Designing a minibinder against an Amycolatopsis CdiI domain protein

Our target is a CdiI immunity protein domain-containing protein from Amycolatopsis. The site is a largely helical surface where acidic side chains lie among aromatic and other nonpolar ones.

The target sequence: MEDYQRYKLGYFREALTRLTWPAERQQAWLREIGIPYAADELAMEFDDFYADLGRSTGLGEATPALAELDGVLDRMSGEVNAHLWDAEALVTEPDWQRVRDLATAALGVLPDHGR

The starting binder, 94 residues long: GSFIVVRKKEAGNPKAKGEPIEIPLSSEPPGKRKVLSILITSEEELEEFLEEFSEEDRERIAERARELLEEIEEIEDEEEASRYNVRITRYRDD

Predicted structure:
Amino acid sequence: MEDYQRYKLGYFREALTRLTWPAERQQAWLREIGIPYAADELAMEFDDFYADLGRSTGLGEATPALAELDGVLDRMSGEVNAHLWDAEALVTEPDWQRVRDLATAALGVLPDHGR
Amino acid sequence: GSFIVVRKKEAGNPKAKGEPIEIPLSSEPPGKRKVLSILITSEEELEEFLEEFSEEDRERIAERARELLEEIEEIEDEEEASRYNVRITRYRDD
Repeated sequence: MEDYQRYKLGYFREALTRLTWPAERQQAWLREIGIPYAADELAMEFDDFYADLGRSTGLGEATPALAELDGVLDRMSGEVNAHLWDAEALVTEPDWQRVRDLATAALGVLPDHGR
Repeated sequence: GSFIVVRKKEAGNPKAKGEPIEIPLSSEPPGKRKVLSILITSEEELEEFLEEFSEEDRERIAERARELLEEIEEIEDEEEASRYNVRITRYRDD
């Protein structure tokens, strides 16, 4: 594995961790990164690395949970679901709890680059 | 290492078209935030964001971000175009 890919796995793990957080912590994160109104940033942090890591290093035992998580995010996307991407939706929408559950399952079995 | 991801962003569509553009940073990035994200629609906003980066990193980021700004400007439907930004996210290694 290239050193660059190892760094990306670390960033991906952090993005996945943020998807497990309670809604209030996720909202605080959006304020920290400078886009307090757009929950799609949490999903884009995941999407920045997901496809590339799956192709390059593989995702091991986390593959099924990550594929399902990716599918949930995809179904949440689009104009008819615009309301799901406001920061308030993190608190009110059950889809975001599904995201947290899948992220938690995936994180628990995500490959580690060090032992 | 730290790096930048540049991509087009459509509001409410995190599966945005186009692959993320990854730019490894050659210098320690400015600021202490672990992740910093900005949405820009203009060259002026891009230049303001890049003021704190090294000249080398600035040029590499600007080249890719300008390409995406041009793609958005080429969108004929104004309403469609208005839903897009260029997203620039810095991932800092601590």

All structures and binding outcomes here are computed, and none has been measured. Every mutation is in the binder, and each candidate is compared with the baseline, the best design so far, which changes only when a candidate beats it.

1. Binding after Pro14Arg/Lys34Arg/Tyr91His is predicted to deteriorate. Arg14 adds salt bridges to the target's Asp47 and Asp70, but the binder's Lys15 loses its own to Asp47. On the fourth strand, His91 lacks the tyrosine's hydrogen bond to target Asp48, which may also matter.

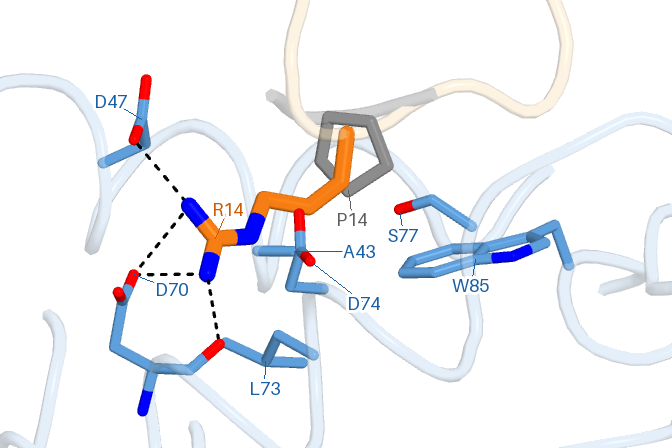
Pro14Arg near target Asp47, Asp70 and Trp85, with the old side chain gray, the new one orange and target residues blue. Only one of the repeated predictions is pictured each time, with dashes for its possible hydrogen bonds; the description keeps to bonds found in a majority of the models.

2. The binder bearing Val35Ile/Ser37Ala is predicted to perform like the baseline. On the third strand, position 35 trades the target's Trp29 for Tyr11, while Ala37 gives up a hydrogen bond to target Glu41, apparently at little cost.

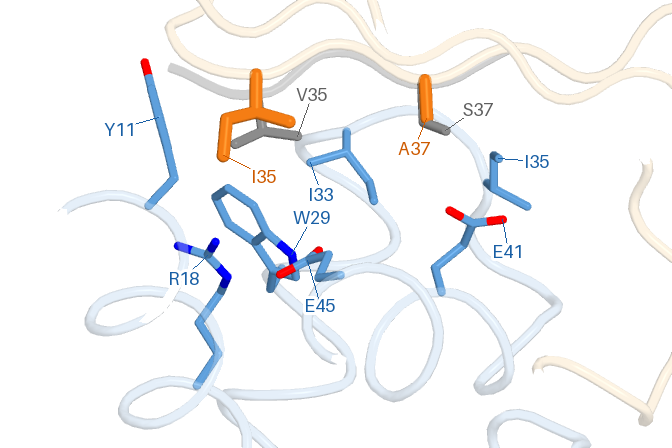
Val35Ile/Ser37Ala near target Trp29, Ile33 and Glu41.

3. Swapped into the baseline, Phe3Trp/Glu22Ser/Leu39Met impairs predicted binding. Trp3 reaches more of the target's first helix, but Ser22 loses the hydrogen bond to Tyr4 and salt bridge to Lys8 there. Met39 only grazes target Ile35, and the third strand loosens its hold on target Ile33.

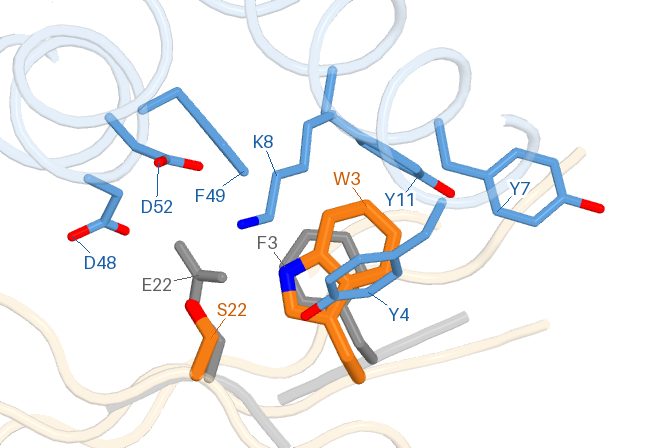
Phe3Trp/Glu22Ser near target Tyr4, Lys8 and Tyr11.

4. Swap in Lys9Gln/Lys15Glu and modelled binding stays about level. Gln9 forfeits salt bridges to the target's Asp40 and Glu41, while Glu15 forfeits those to Asp47 and Asp70 and sits near the latter's like charge. The contacts do not explain this tolerance.

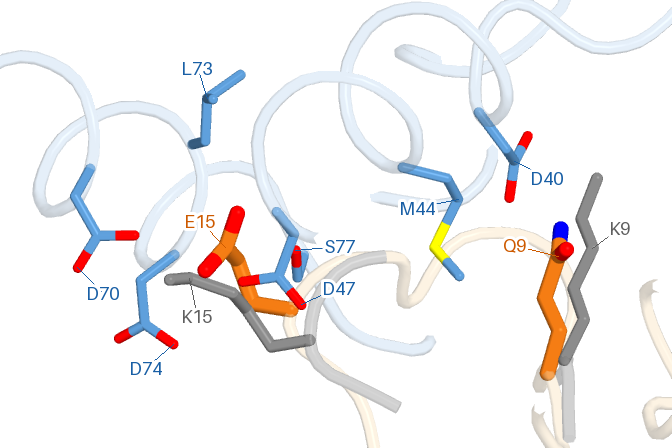
Lys15Glu/Lys9Gln near target Asp40, Asp47 and Asp70.

5. With Lys9Arg/Arg33Glu, predicted binding improves, and this becomes the baseline. Arg9, on the first strand, keeps the target's Asp40 and Met44 but releases Glu41. Glu33 drops a hydrogen bond to the backbone of target Glu32. These losses offer no obvious reason for the gain.

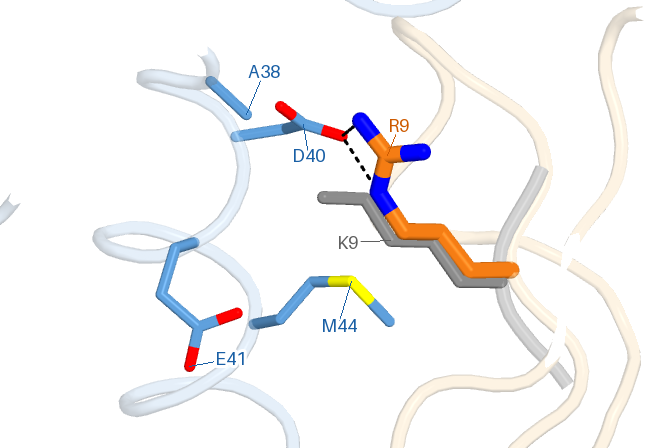
Lys9Arg near target Asp40, Glu41 and Met44.

6. In the Gly12Pro/Ser37Ala/Asp93Asn variant, the modelled interaction weakens. Asn93 gains hydrogen bonds to the target's Tyr7 and Tyr11, but Pro12 loses the loop's backbone bonds to target Gly78 and Trp85. Proline is rigid and lacks an amide hydrogen, making it a likelier culprit than the previously tolerated Ala37.

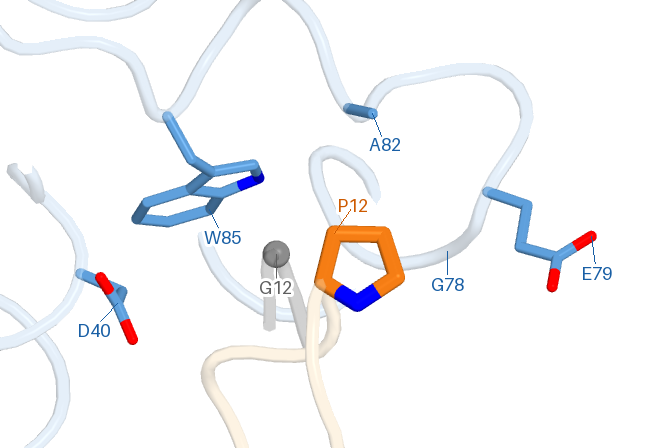
Gly12Pro near target Gly78, Glu79 and Trp85.

7. Binding after Phe3Leu/Ala11Lys/Glu22Leu/Ser37Val is predicted to improve, giving a new baseline. Leu22, on the second strand, replaces a glutamate uncomfortably near the target's Asp52 and joins Leu3 and Val5 against target Phe49. Val37 rests against target Glu41 in place of serine's hydrogen bond, and Lys11 hardly engages. Better nonpolar cover of Phe49 is a plausible explanation, though no mutation is isolated.

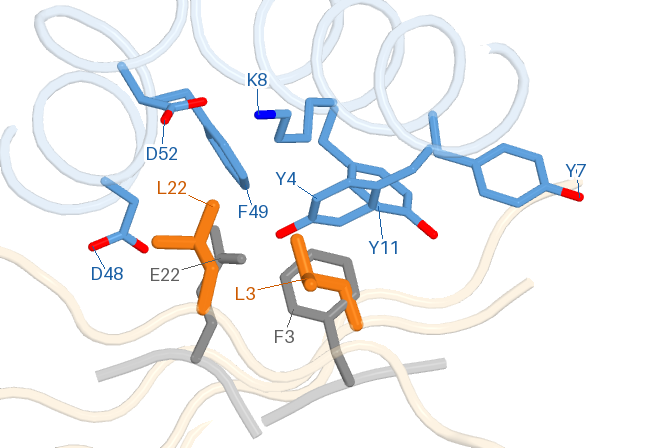
Phe3Leu/Glu22Leu near target Tyr4, Lys8, Phe49 and Asp52.

8. The binder bearing Val35Phe/Leu39Phe is expected to match the baseline. Phe35 extends from the target's Trp29 to Ile33 and Glu45, and Phe39 meets target Ile35 and Ala38. Meanwhile the binder's Val5 and Gly12 lose target Phe49 and Gly78 respectively, perhaps cancelling any benefit.

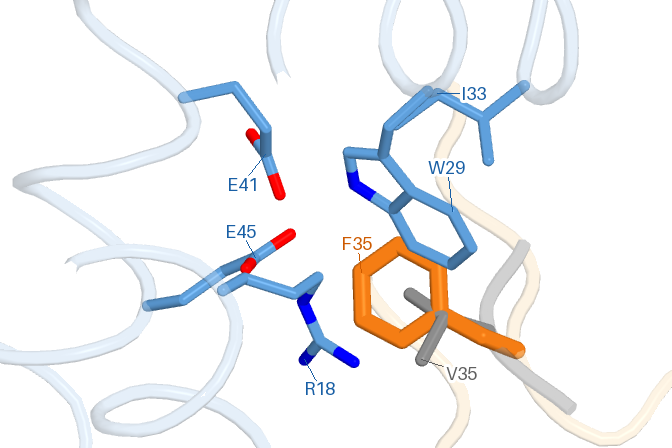
Val35Phe near target Trp29, Ile33 and Glu45.

9. Introducing Pro20Asp/Val37Phe sharply impairs predicted binding. Pro20 lies against the target's Asp48, whereas aspartate loses that contact and brings negative charge near target Asp52, probably a repulsive pairing. Phe37 adds contact with target Ile35, but the binder's Glu19 loses its salt bridge to target Arg55.

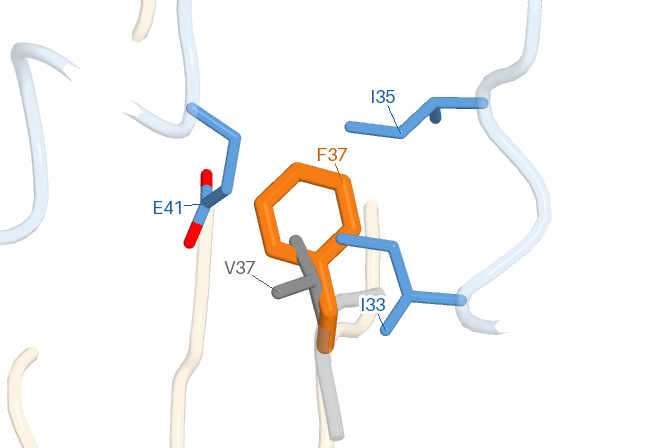
Val37Phe near target Ile33, Ile35 and Glu41.

10. Swap in Val5Leu/Val37Gly/Leu39Arg/Arg83Lys and we get a much weaker predicted binder. Arg39 gains salt bridges to the target's Asp40 and Glu41, and Lys83 keeps one to Glu79. However, positions 3 and 5 both leave target Phe49, and Gly37 has no side chain to rest against Glu41. Lost packing seems to outweigh the added charge pairing.

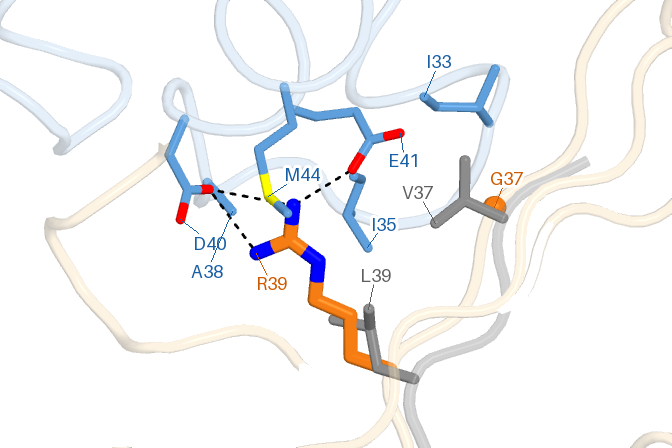
Leu39Arg/Val37Gly near target Ile35, Asp40 and Glu41.

11. With Gly12Arg/Lys15Asp/Lys34Tyr/Arg87Tyr, predicted binding suffers severely. The complex cannot be modelled reliably, so the new contacts are unknown. The mutations remove the loop glycine and basic residues paired with the target's Asp70, Glu14, Glu41 and Asp48, but we cannot apportion blame.

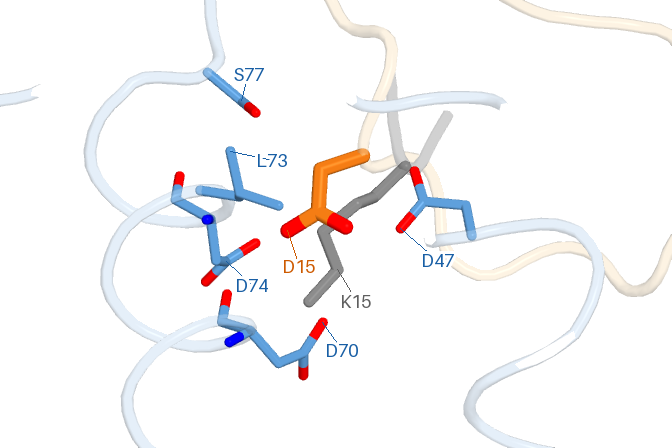
Lys15Asp near target Asp47, Asp70 and Asp74.

12. In the Arg7Tyr/Gly12His/Arg87Asn/Asp93Ile variant, the modelled interaction is greatly weakened. His12 keeps backbone bonds to the target's Asp40 and Gly78, and Ile93 touches target Tyr4 and Tyr7. But the arginines' salt bridges to target Glu41, Asp47 and Asp48 vanish, likely leaving this acidic helix poorly complemented.

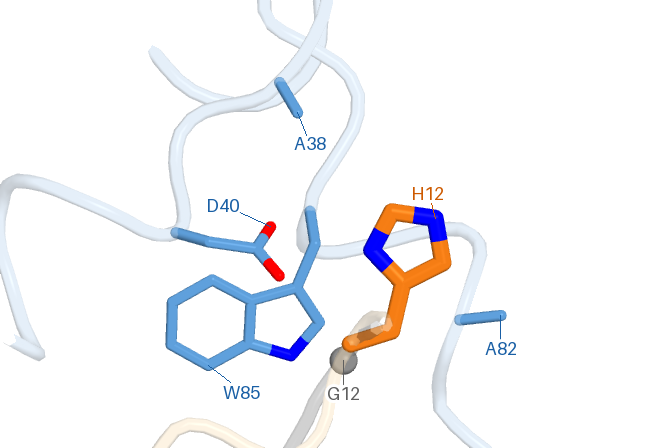
Gly12His near target Asp40, Ala82 and Trp85.

13. Binding after Pro14Ile/Arg87Ala is predicted to deteriorate. Ile14 retains proline's partners and adds the target's Asp47 and Ser77. Ala87 is too short to reach target Met44 and cannot pair with Glu41 or Asp48, again suggesting that the arginine matters.

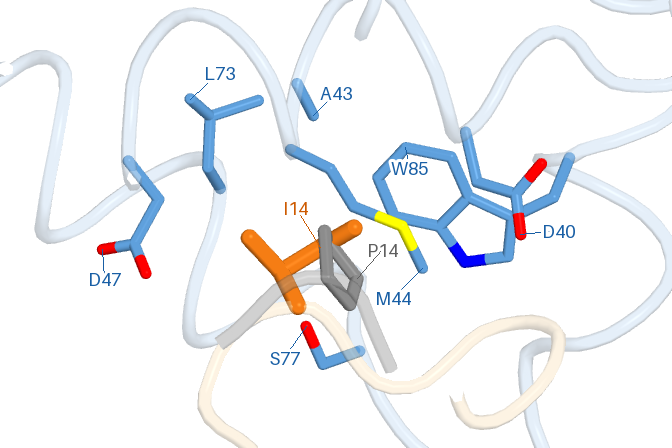
Pro14Ile near target Ala43, Met44 and Trp85.

14. The binder bearing Lys34Arg/Val35Leu is predicted to perform much like the baseline. Leu35 preserves contact with the target's Trp29, while Arg34 lets go of target Glu14. That loop salt bridge therefore looks dispensable.

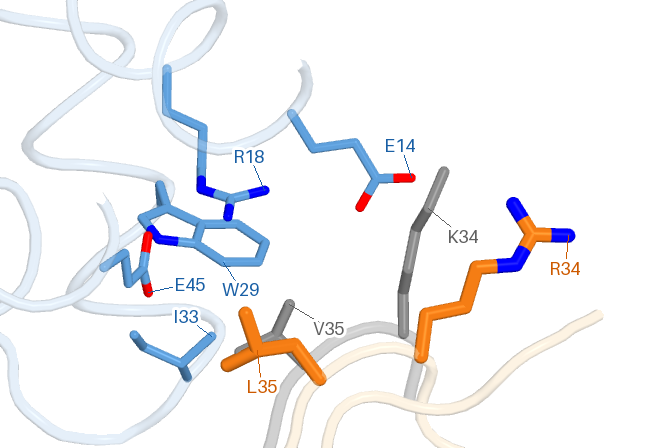
Val35Leu/Lys34Arg near target Glu14 and Trp29.

15. Swapped into the baseline, Gly1His/Glu52Gln/Arg64Val boosts predicted binding and is carried forward. His1 lays its ring against the target's Tyr7 and hydrogen-bonds to it, keeping the backbone bond to target Tyr11. The other mutations sit in helices without lasting target contact, so histidine is the visible explanation, though indirect effects remain possible.

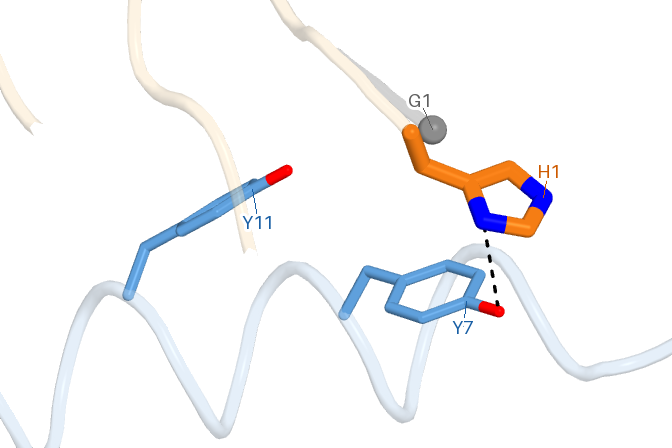
Gly1His near target Tyr7 and Tyr11.

16. Swap in Lys11Ala/Leu22Phe/Lys34Pro and the binder is predicted to end up weaker. Position 11 stays marginal, and Pro34 drops the salt bridge to target Glu14. Phe22 spreads onto the target's Lys8 and Asp52 while the binder's Leu3 leaves target Phe49, possibly through crowding.

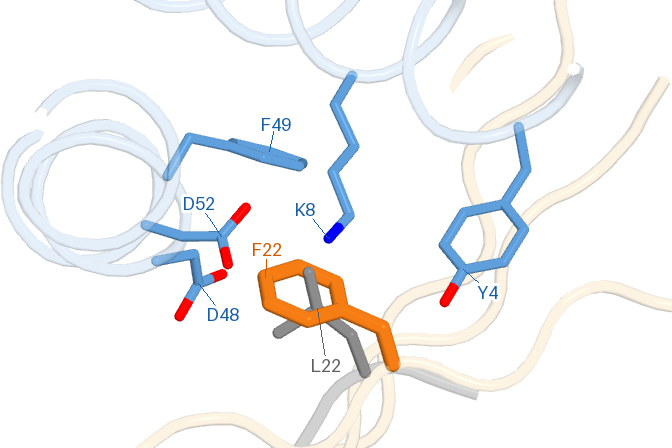
Leu22Phe near target Lys8, Phe49 and Asp52.

17. With Leu3Phe/Arg7Tyr, predicted binding suffers badly. Phe3, the starting residue, touches the same target residues as leucine. The new tyrosine keeps the target's Met44 but loses the salt bridges to Asp47 and Asp48, making the missing charge the stronger suspect.

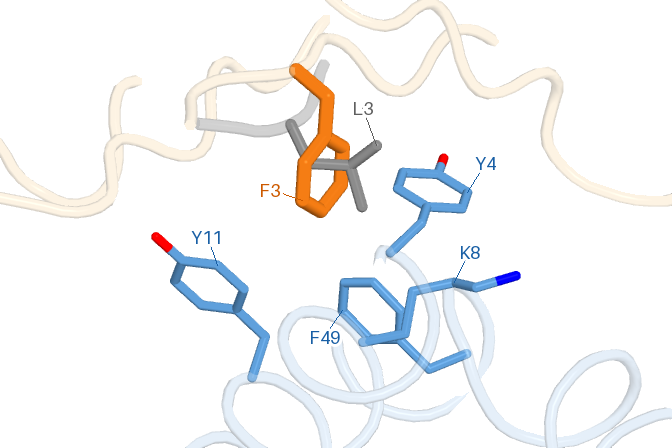
Leu3Phe near target Tyr4, Tyr11 and Phe49.

18. In the Pro14Ile/Leu22Lys/Arg87Asn variant, the modelled interaction is weakened. Ile14 reaches the target's Leu73 and Ser77, and Lys22 pairs with target Asp52. These gains apparently cannot offset Asn87 losing target Glu41 and Asp48, although the loop proline's replacement could contribute too.

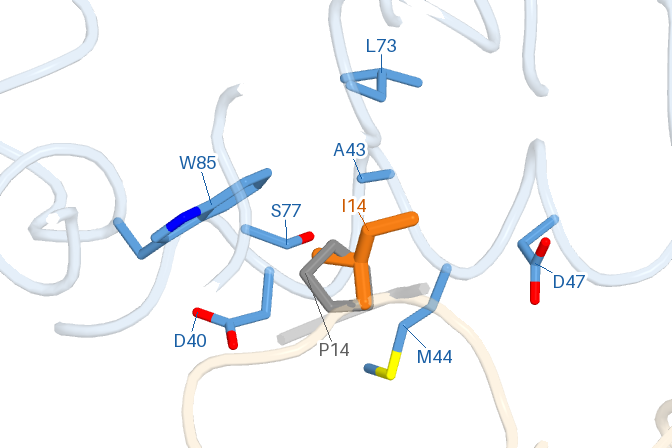
Pro14Ile near target Ala43, Leu73, Ser77 and Trp85.

19. Binding after Pro20Tyr/Tyr91Lys is predicted to deteriorate. Tyr20 keeps contact with the target's Asp48 and bonds to its backbone. Lys91 pairs with target Glu45 but approaches the like-charged Arg18 and loses tyrosine's hydrogen bond to Asp48, as histidine did. The binder's Arg7 also loses its Asp48 salt bridge, so disruption there may explain the decline.

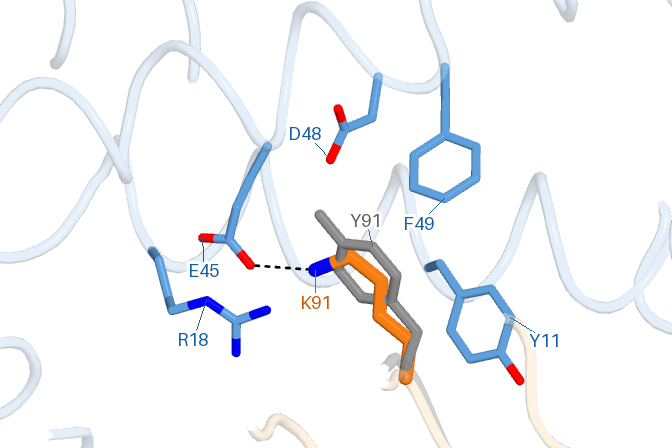
Tyr91Lys near target Arg18, Glu45, Asp48 and Phe49.

The best design overall is candidate 15, which also carries the mutations of candidates 5 and 7. It is predicted to bind far better than the start, with a confidently modelled interface.

Its sequence: HSLIVVRKREKGNPKAKGEPILIPLSSEPPGKEKVLVILITSEEELEEFLEQFSEEDRERIAEVARELLEEIEEIEDEEEASRYNVRITRYRDD

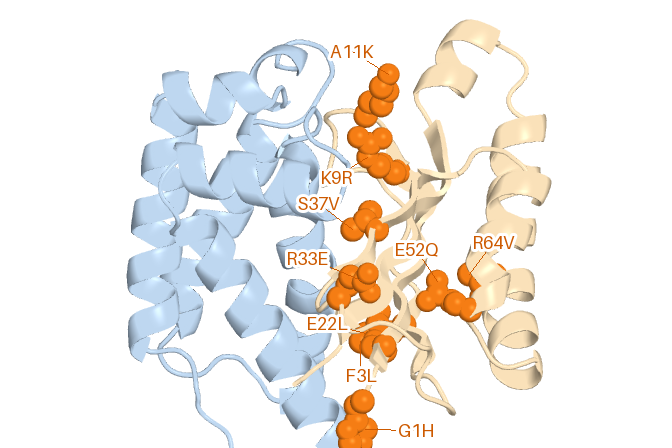
The final complex, with the target pale blue, the binder pale orange and side chains that differ from the start as orange spheres.

So what does this target want? Mutations always come in groups here, so each preference is an inference. The predictions favor long, positive side chains across the target's acidic helix, above all the binder's Arg7 and Arg87, which flank target Met44 and converge on Asp48. Over the target's Phe49, they favor moderate nonpolar residues, Leu3, Val5 and Leu22, together with Tyr91, which supplies both a ring and a hydrogen bond to target Asp48.

At the edges, they favor binder His1 against target Tyr7, Val37 against target Glu41, and a loop that keeps Gly12 and Pro14 beside target Trp85. Binder position 35 accepts several hydrophobic residues, and the salt bridges from positions 9, 15 and 34 seem negotiable.

The predictions argue against removing the central arginines, replacing Pro20, placing negative charge near the target's Asp52, or trading away the packing around its Phe49 for extra contacts elsewhere.